# Antibody variants against a CarD C-terminal domain-containing protein

The target is a CarD C-terminal domain-containing protein from Gammaproteobacteria.

Target sequence: MSAKEAREIINHLKKWQGKLSGKWKVRATANQATIDKGDPFGYAELVKGLSVMQEQITLSATDRKHLNHGIEFLCEELADALGKTHDRVRQIIDKATASQPTVA

Starting antibody Fv, with heavy (HC) and light (LC) chains each numbered sequentially: VH: EVQLLESGGGLVQPGGSLRLSCAASGFTISDYFMSWVRQAPGKGLEWVSSIILEDGKTYYADSVKGRFTISRDNSKNTLYLQMNSLRAEDTAVYYCARFASYDEENYNAMAVWGQGTTVTVSS VL: QAVLTQPASLSASPGASASLTCTLRSGINVGRKIIYWYQQKPGSPPQYLLRYNSDSDKQQGSGVPSRFSGSKDASANAGILLISGLQSEDEADYYCMINHRKAHVFGGGTKLTVL

All structures and outcomes here are a model's predictions, unverified by measurement.

## 1. HC p.Asp55Thr

Problem: HC Asp55 in CDR-H2 touches target Ala61 and forms a salt bridge with target Arg64. What happens with threonine?

Solution: The swap is expected to hurt badly, and the starting design remains the parent. The variant cannot be placed reliably on the target, but losing the negative charge beside target Arg64 is a likely cause.

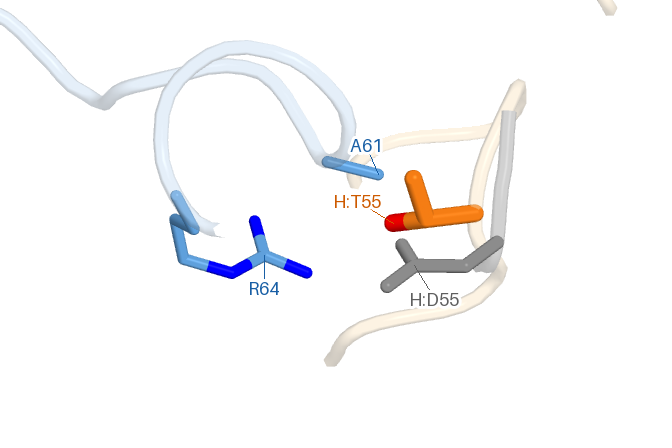
HC p.Asp55Thr overlaid on the parent's pose, with the old side chain gray, the new one orange, and target Ala61 and Arg64 blue. In every panel, a dashed line is a polar contact in that particular model; the discussion ignores those that don't recur across predictions.

## 2. HC p.Ile52Asp

Problem: HC Ile52 in CDR-H2 rests against target Ser60. How does an acid fare here?

Solution: It is predicted to be neutral and is not kept. The aspartate pairs with target Arg64 and hydrogen-bonds to the target Ala61 backbone. However, HC Glu54 loses its own bond to that backbone, and both it and HC Leu53 leave target Trp24, so gains and losses may cancel.

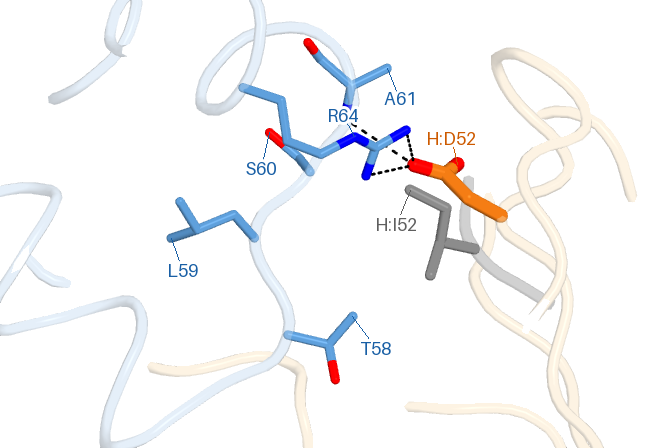
HC p.Ile52Asp with target Ser60, Ala61 and Arg64.

## 3. HC p.Phe33Trp

Problem: HC Phe33 in CDR-H1 lies against target Thr58 and Ser60. What does a larger ring do?

Solution: The modelled interface is about as good as before, so the parent stays. Tryptophan also reaches target Leu59, a gain perhaps offset by HC Leu53 losing target Trp24.

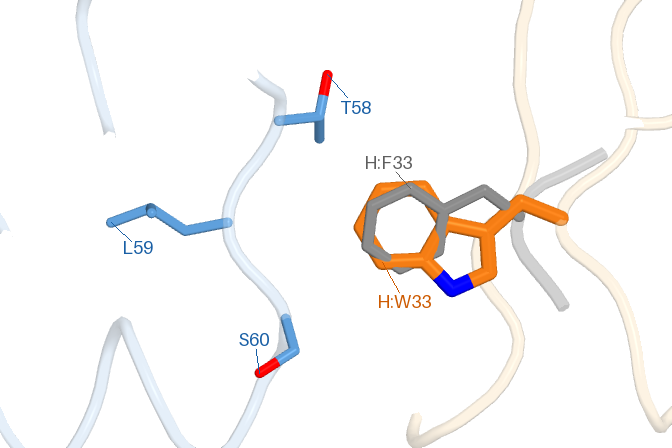
HC p.Phe33Trp with target Thr58, Leu59 and Ser60.

## 4. HC p.Leu53Tyr and HC p.Tyr59Phe

Problem: In CDR-H2, HC Leu53 contacts target Trp24 and HC Tyr59 contacts target Thr58. What if they become tyrosine and phenylalanine?

Solution: Little change is expected, and neither swap is kept. Phenylalanine still meets target Thr58, suggesting that the ring suffices for this contact, while the new tyrosine only grazes target Trp24. Elsewhere, HC Glu54 loses target Trp24 and LC Lys72 gains target Ala104.

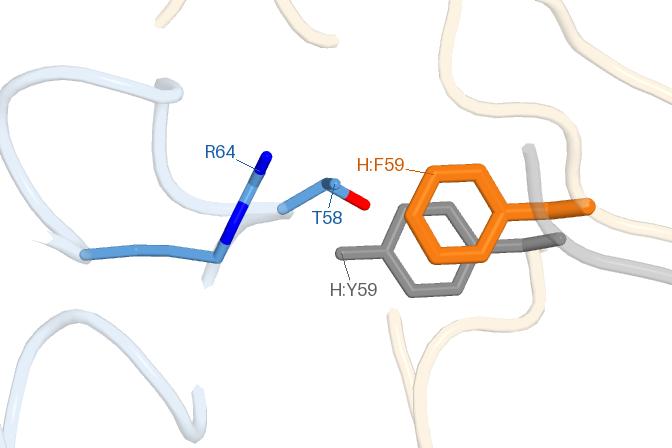
HC p.Tyr59Phe with target Thr58 and Arg64.

## 5. HC p.Ile52Gln and HC p.Leu53Phe

Problem: HC Ile52 touches target Ser60, and HC Leu53 touches target Trp24. How do glutamine and phenylalanine compare?

Solution: The modelled interface improves, and this variant becomes the parent. Glutamine hydrogen-bonds to the target Leu59 backbone, while phenylalanine just brushes target Ser60. HC Tyr59 gains a hydrogen bond to target Arg64, and HC Glu105 meets target Gly22. The added polar bonds may explain the gain, though neither swap can be credited alone.

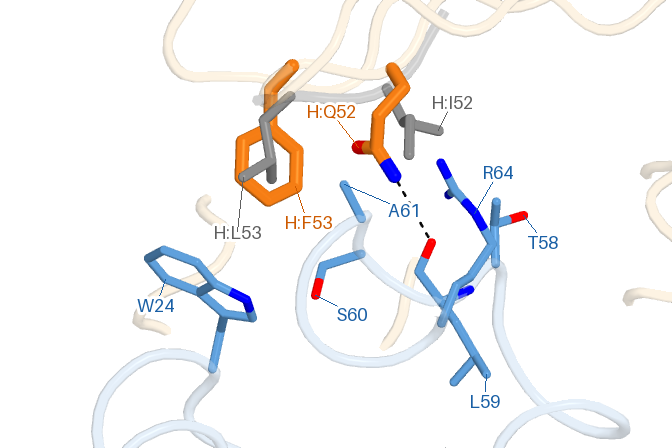
HC p.Ile52Gln and HC p.Leu53Phe with target Trp24, Leu59, Ser60 and Arg64.

## 6. HC p.Phe33Thr and LC p.Arg32Phe

Problem: HC Phe33 contacts target Thr58. LC Arg32 in CDR-L1 forms a salt bridge with target Glu55 and bonds to the target Thr97 backbone. What follows from threonine and phenylalanine, respectively?

Solution: The pair is predicted to be neutral and is set aside. Threonine makes no lasting contact, and phenylalanine lies along target Ser99, Gln100 and Pro101. That packing, plus a new bond from HC Gln52 to target Arg64, may compensate for the losses.

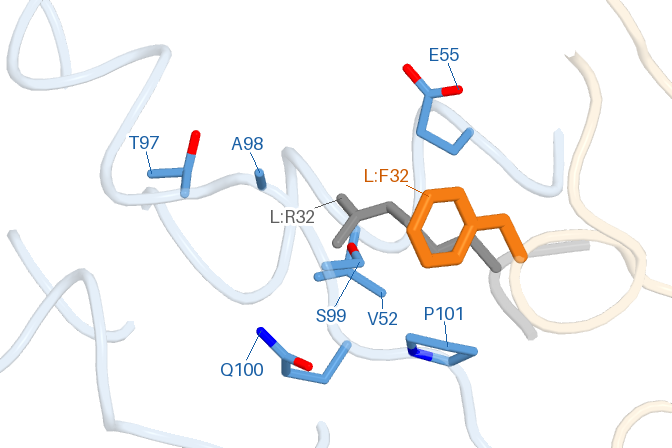
LC p.Arg32Phe with target Glu55 and Thr97 through Pro101.

## 7. LC p.Asn99Gln

Problem: LC Asn99 in CDR-L3 touches target Gln56 and Ile57, hydrogen-bonding to the latter's backbone. Does a longer amide matter?

Solution: It is expected to make little difference, so the parent stands. Glutamine keeps the packing without the hydrogen bond, which suggests that this bond contributes little.

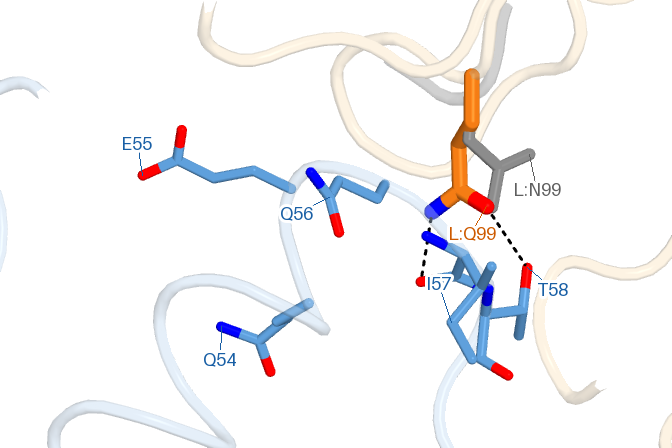
LC p.Asn99Gln with target Gln56, Ile57 and Thr58.

## 8. HC p.Phe33Leu and HC p.Lys57Pro

Problem: HC Phe33 rests on target Thr58, and HC Lys57 in CDR-H2 grazes target Arg64. What do leucine and proline do?

Solution: Together they are predicted to be deleterious and are dropped. Leucine retains target Thr58 and proline sits against target Arg64, but HC Asp55 loses its salt bridge and its contact with target Ala61. Proline may distort the loop that presents this acid, although the swaps are not tested separately.

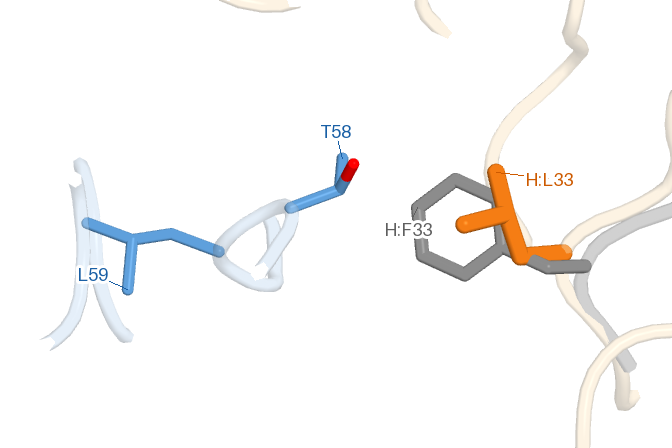
HC p.Phe33Leu with target Thr58 and Leu59.

## 9. LC p.Asn53Ile

Problem: LC Asn53 in CDR-L2 has only a glancing contact with target Gln56. What does a hydrophobic side chain change?

Solution: The modelled interface holds level, and the parent is retained. Isoleucine finds no stable partner, so the swap probably gives up little and adds little.

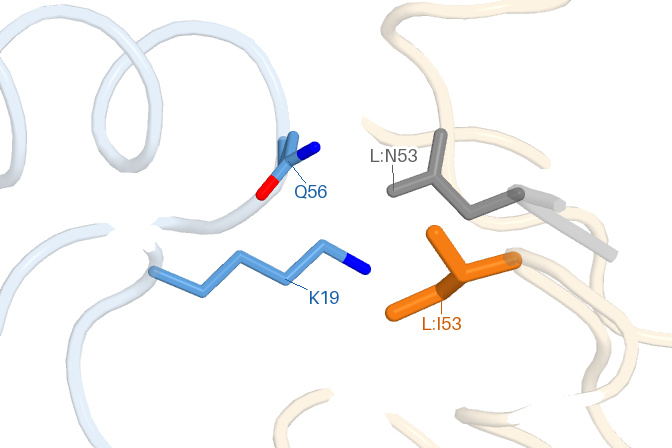
LC p.Asn53Ile with target Lys19 and Gln56.

## 10. HC p.Lys57Tyr and HC p.Asp103Trp

Problem: HC Lys57 brushes target Arg64, and HC Asp103 in CDR-H3 skims target Lys23, Trp24 and Lys25. How do aromatic replacements fare?

Solution: They are predicted to be neutral and are not carried forward. Tyrosine hardly engages target Arg64, while tryptophan lies against target Lys25. That packing may merely replace the aspartate's attraction to the nearby lysines.

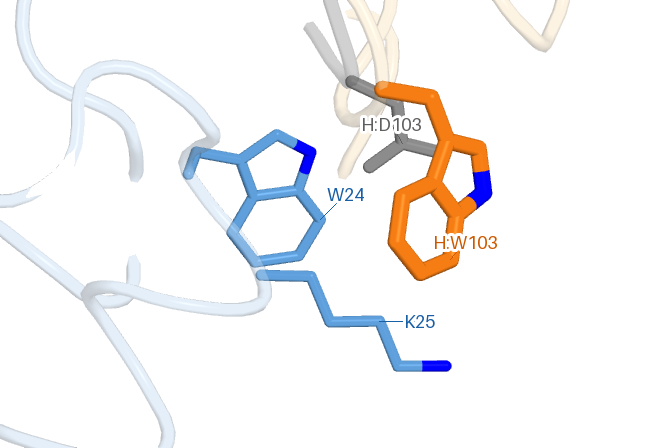
HC p.Asp103Trp with target Trp24 and Lys25.

## 11. HC p.Gln52Asp

Problem: HC Gln52 hydrogen-bonds to the target Leu59 backbone. What does aspartate do in this parent?

Solution: The swap is expected to help, giving a new parent. Aspartate bonds to the target Ala61 backbone and forms a salt bridge with target Arg64, while HC Phe33, Phe53 and Glu54 gain contacts with target Ser60. Unlike in variant 2, the contact with target Trp24 survives, perhaps because phenylalanine now occupies HC position 53.

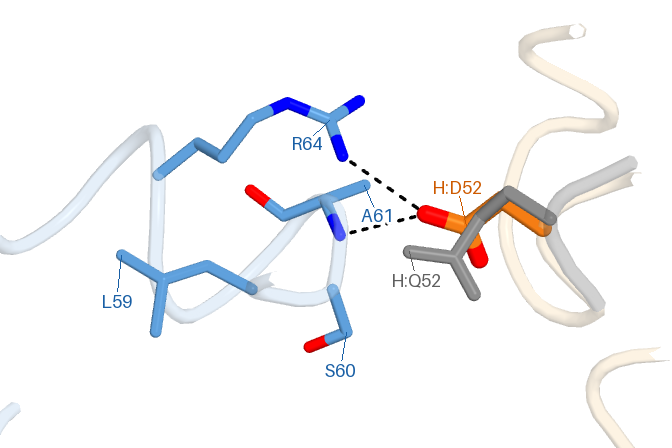
HC p.Gln52Asp with target Leu59, Ser60, Ala61 and Arg64.

## 12. HC p.Glu104Asp and LC p.Asn99Tyr

Problem: HC Glu104 in CDR-H3 skims target Gly22 and Lys23. LC Asn99 touches target Gln56 and Ile57, now bonding to the former's backbone. What comes of a shorter acid and a tyrosine?

Solution: No clear change is predicted, and the parent stays. Aspartate remains marginal beside target Lys23. Tyrosine loses the hydrogen bond but extends its packing to target Thr58, possibly an even trade.

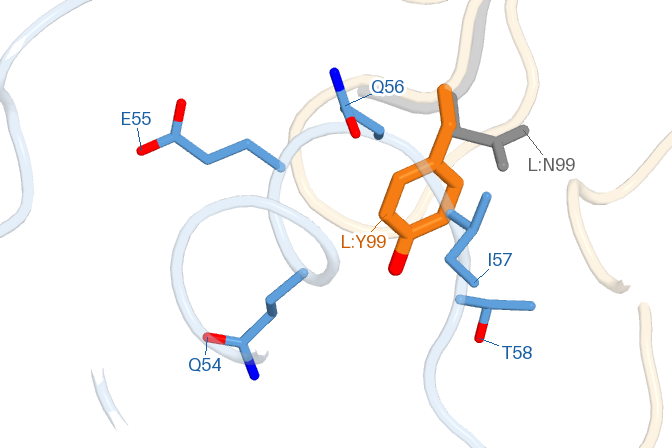
LC p.Asn99Tyr with target Gln56, Ile57 and Thr58.

## 13. LC p.Lys102Asn

Problem: LC Lys102 in CDR-L3 only grazes target Thr58. What happens with a shorter, uncharged side chain?

Solution: Asparagine is predicted to be beneficial and joins the parent. It settles against target Thr58, HC Tyr107 bonds to that residue's backbone, and LC Asn53 bonds to target Gln56. A compact amide probably fits this target loop more closely than a long, charged lysine.

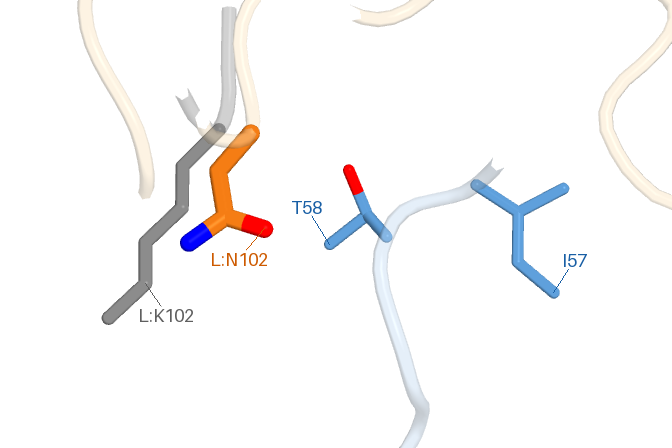
LC p.Lys102Asn with target Ile57 and Thr58.

## 14. HC p.Phe53Met and LC p.His104Thr

Problem: HC Phe53 now contacts target Trp24 and Ser60, while LC His104 in CDR-L3 brushes target Thr58. How do methionine and threonine compare?

Solution: The modelled interface deteriorates, so both are discarded. Neither holds a contact with the target, and HC Glu54 loses its packing with target Trp24 and its bond to target Ser60. The rigid ring may brace this patch, though the LC swap could share the blame.

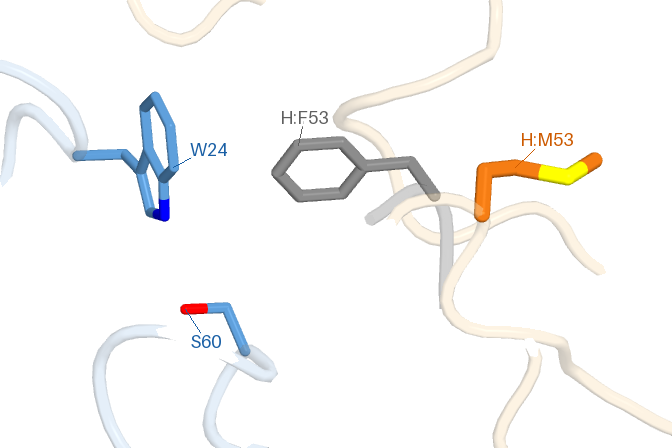
HC p.Phe53Met with target Trp24 and Ser60.

## 15. LC p.Ile34Val

Problem: LC Ile34 in CDR-L1 sits against target Gln56. Does trimming one carbon matter?

Solution: The swap is predicted to be neutral and is not adopted. Valine keeps the contact, so a smaller branched side chain seems sufficient, even though LC Asn53 and HC Asn108 lose hydrogen bonds to the target.

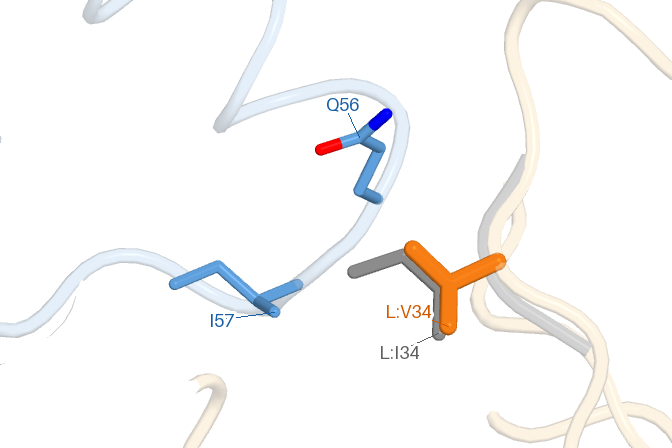
LC p.Ile34Val with target Gln56 and Ile57.

## 16. HC p.Phe33Trp and HC p.Tyr102Pro

Problem: HC Phe33 touches target Thr58 and Ser60. HC Tyr102 in CDR-H3 lies against target Trp24, and their backbones share a hydrogen bond. What do tryptophan and proline change?

Solution: The pair is expected to help and is kept. Both positions retain their partners, and HC Glu54 gains a hydrogen bond to target Trp24, although HC Tyr107 and Asn108 lose theirs to the target Thr58 backbone. Proline may stiffen CDR-H3 in a suitable shape. Tryptophan alone is neutral in variant 3, but that parent differs, so the credit remains shared.

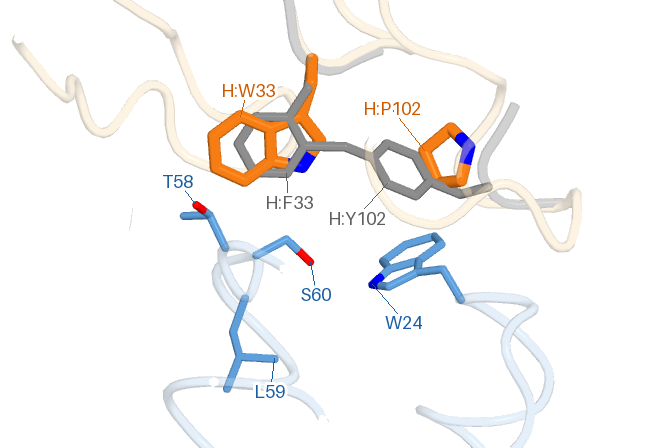
HC p.Tyr102Pro and HC p.Phe33Trp with target Trp24, Thr58, Leu59 and Ser60.

## What does this target want from a binder?

Variant 16 is the best overall and is predicted to be far better than the start. It carries HC p.Phe33Trp, p.Ile52Asp, p.Leu53Phe and p.Tyr102Pro, plus LC p.Lys102Asn.

Final sequence: VH: EVQLLESGGGLVQPGGSLRLSCAASGFTISDYWMSWVRQAPGKGLEWVSSIDFEDGKTYYADSVKGRFTISRDNSKNTLYLQMNSLRAEDTAVYYCARFASPDEENYNAMAVWGQGTTVTVSS VL: QAVLTQPASLSASPGASASLTCTLRSGINVGRKIIYWYQQKPGSPPQYLLRYNSDSDKQQGSGVPSRFSGSKDASANAGILLISGLQSEDEADYYCMINHRNAHVFGGGTKLTVL

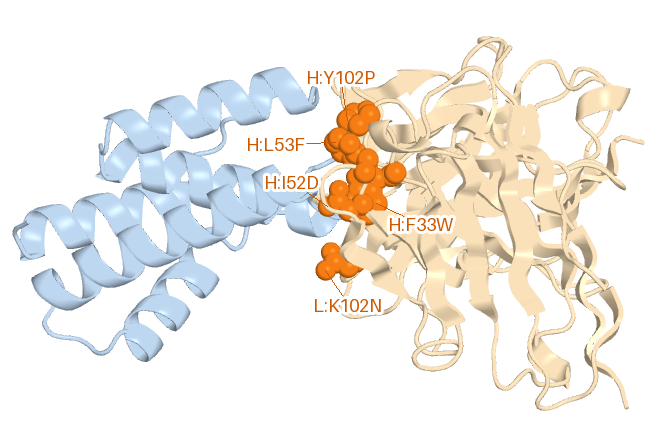
The final complex, with the target pale blue, the antibody pale orange and side chains that differ from the start as orange spheres.

The predictions favor an acidic CDR-H2 facing the target helix that begins at Ala61. HC Asp52 and Asp55 pair with target Arg64, while HC Asp52 and Glu54 bond to the backbone at the helix's start, where exposed amides generally suit acids.

They also favor rings around this polar center: HC Trp33 against target Thr58 and Ser60, HC Phe53 against target Trp24 and Ser60, and HC Pro102 against target Trp24, although each entered alongside another swap. Target Thr58 suits a compact, neutral LC Asn102. There is more latitude beside target Gln56 and Ile57, where LC positions 34 and 99 tolerate the tested swaps that preserve packing.

The predictions disfavor removing the HC Asp55 charge above all. With less certainty about the cause, they also argue against proline at HC position 57 and flexible methionine in place of HC Phe53.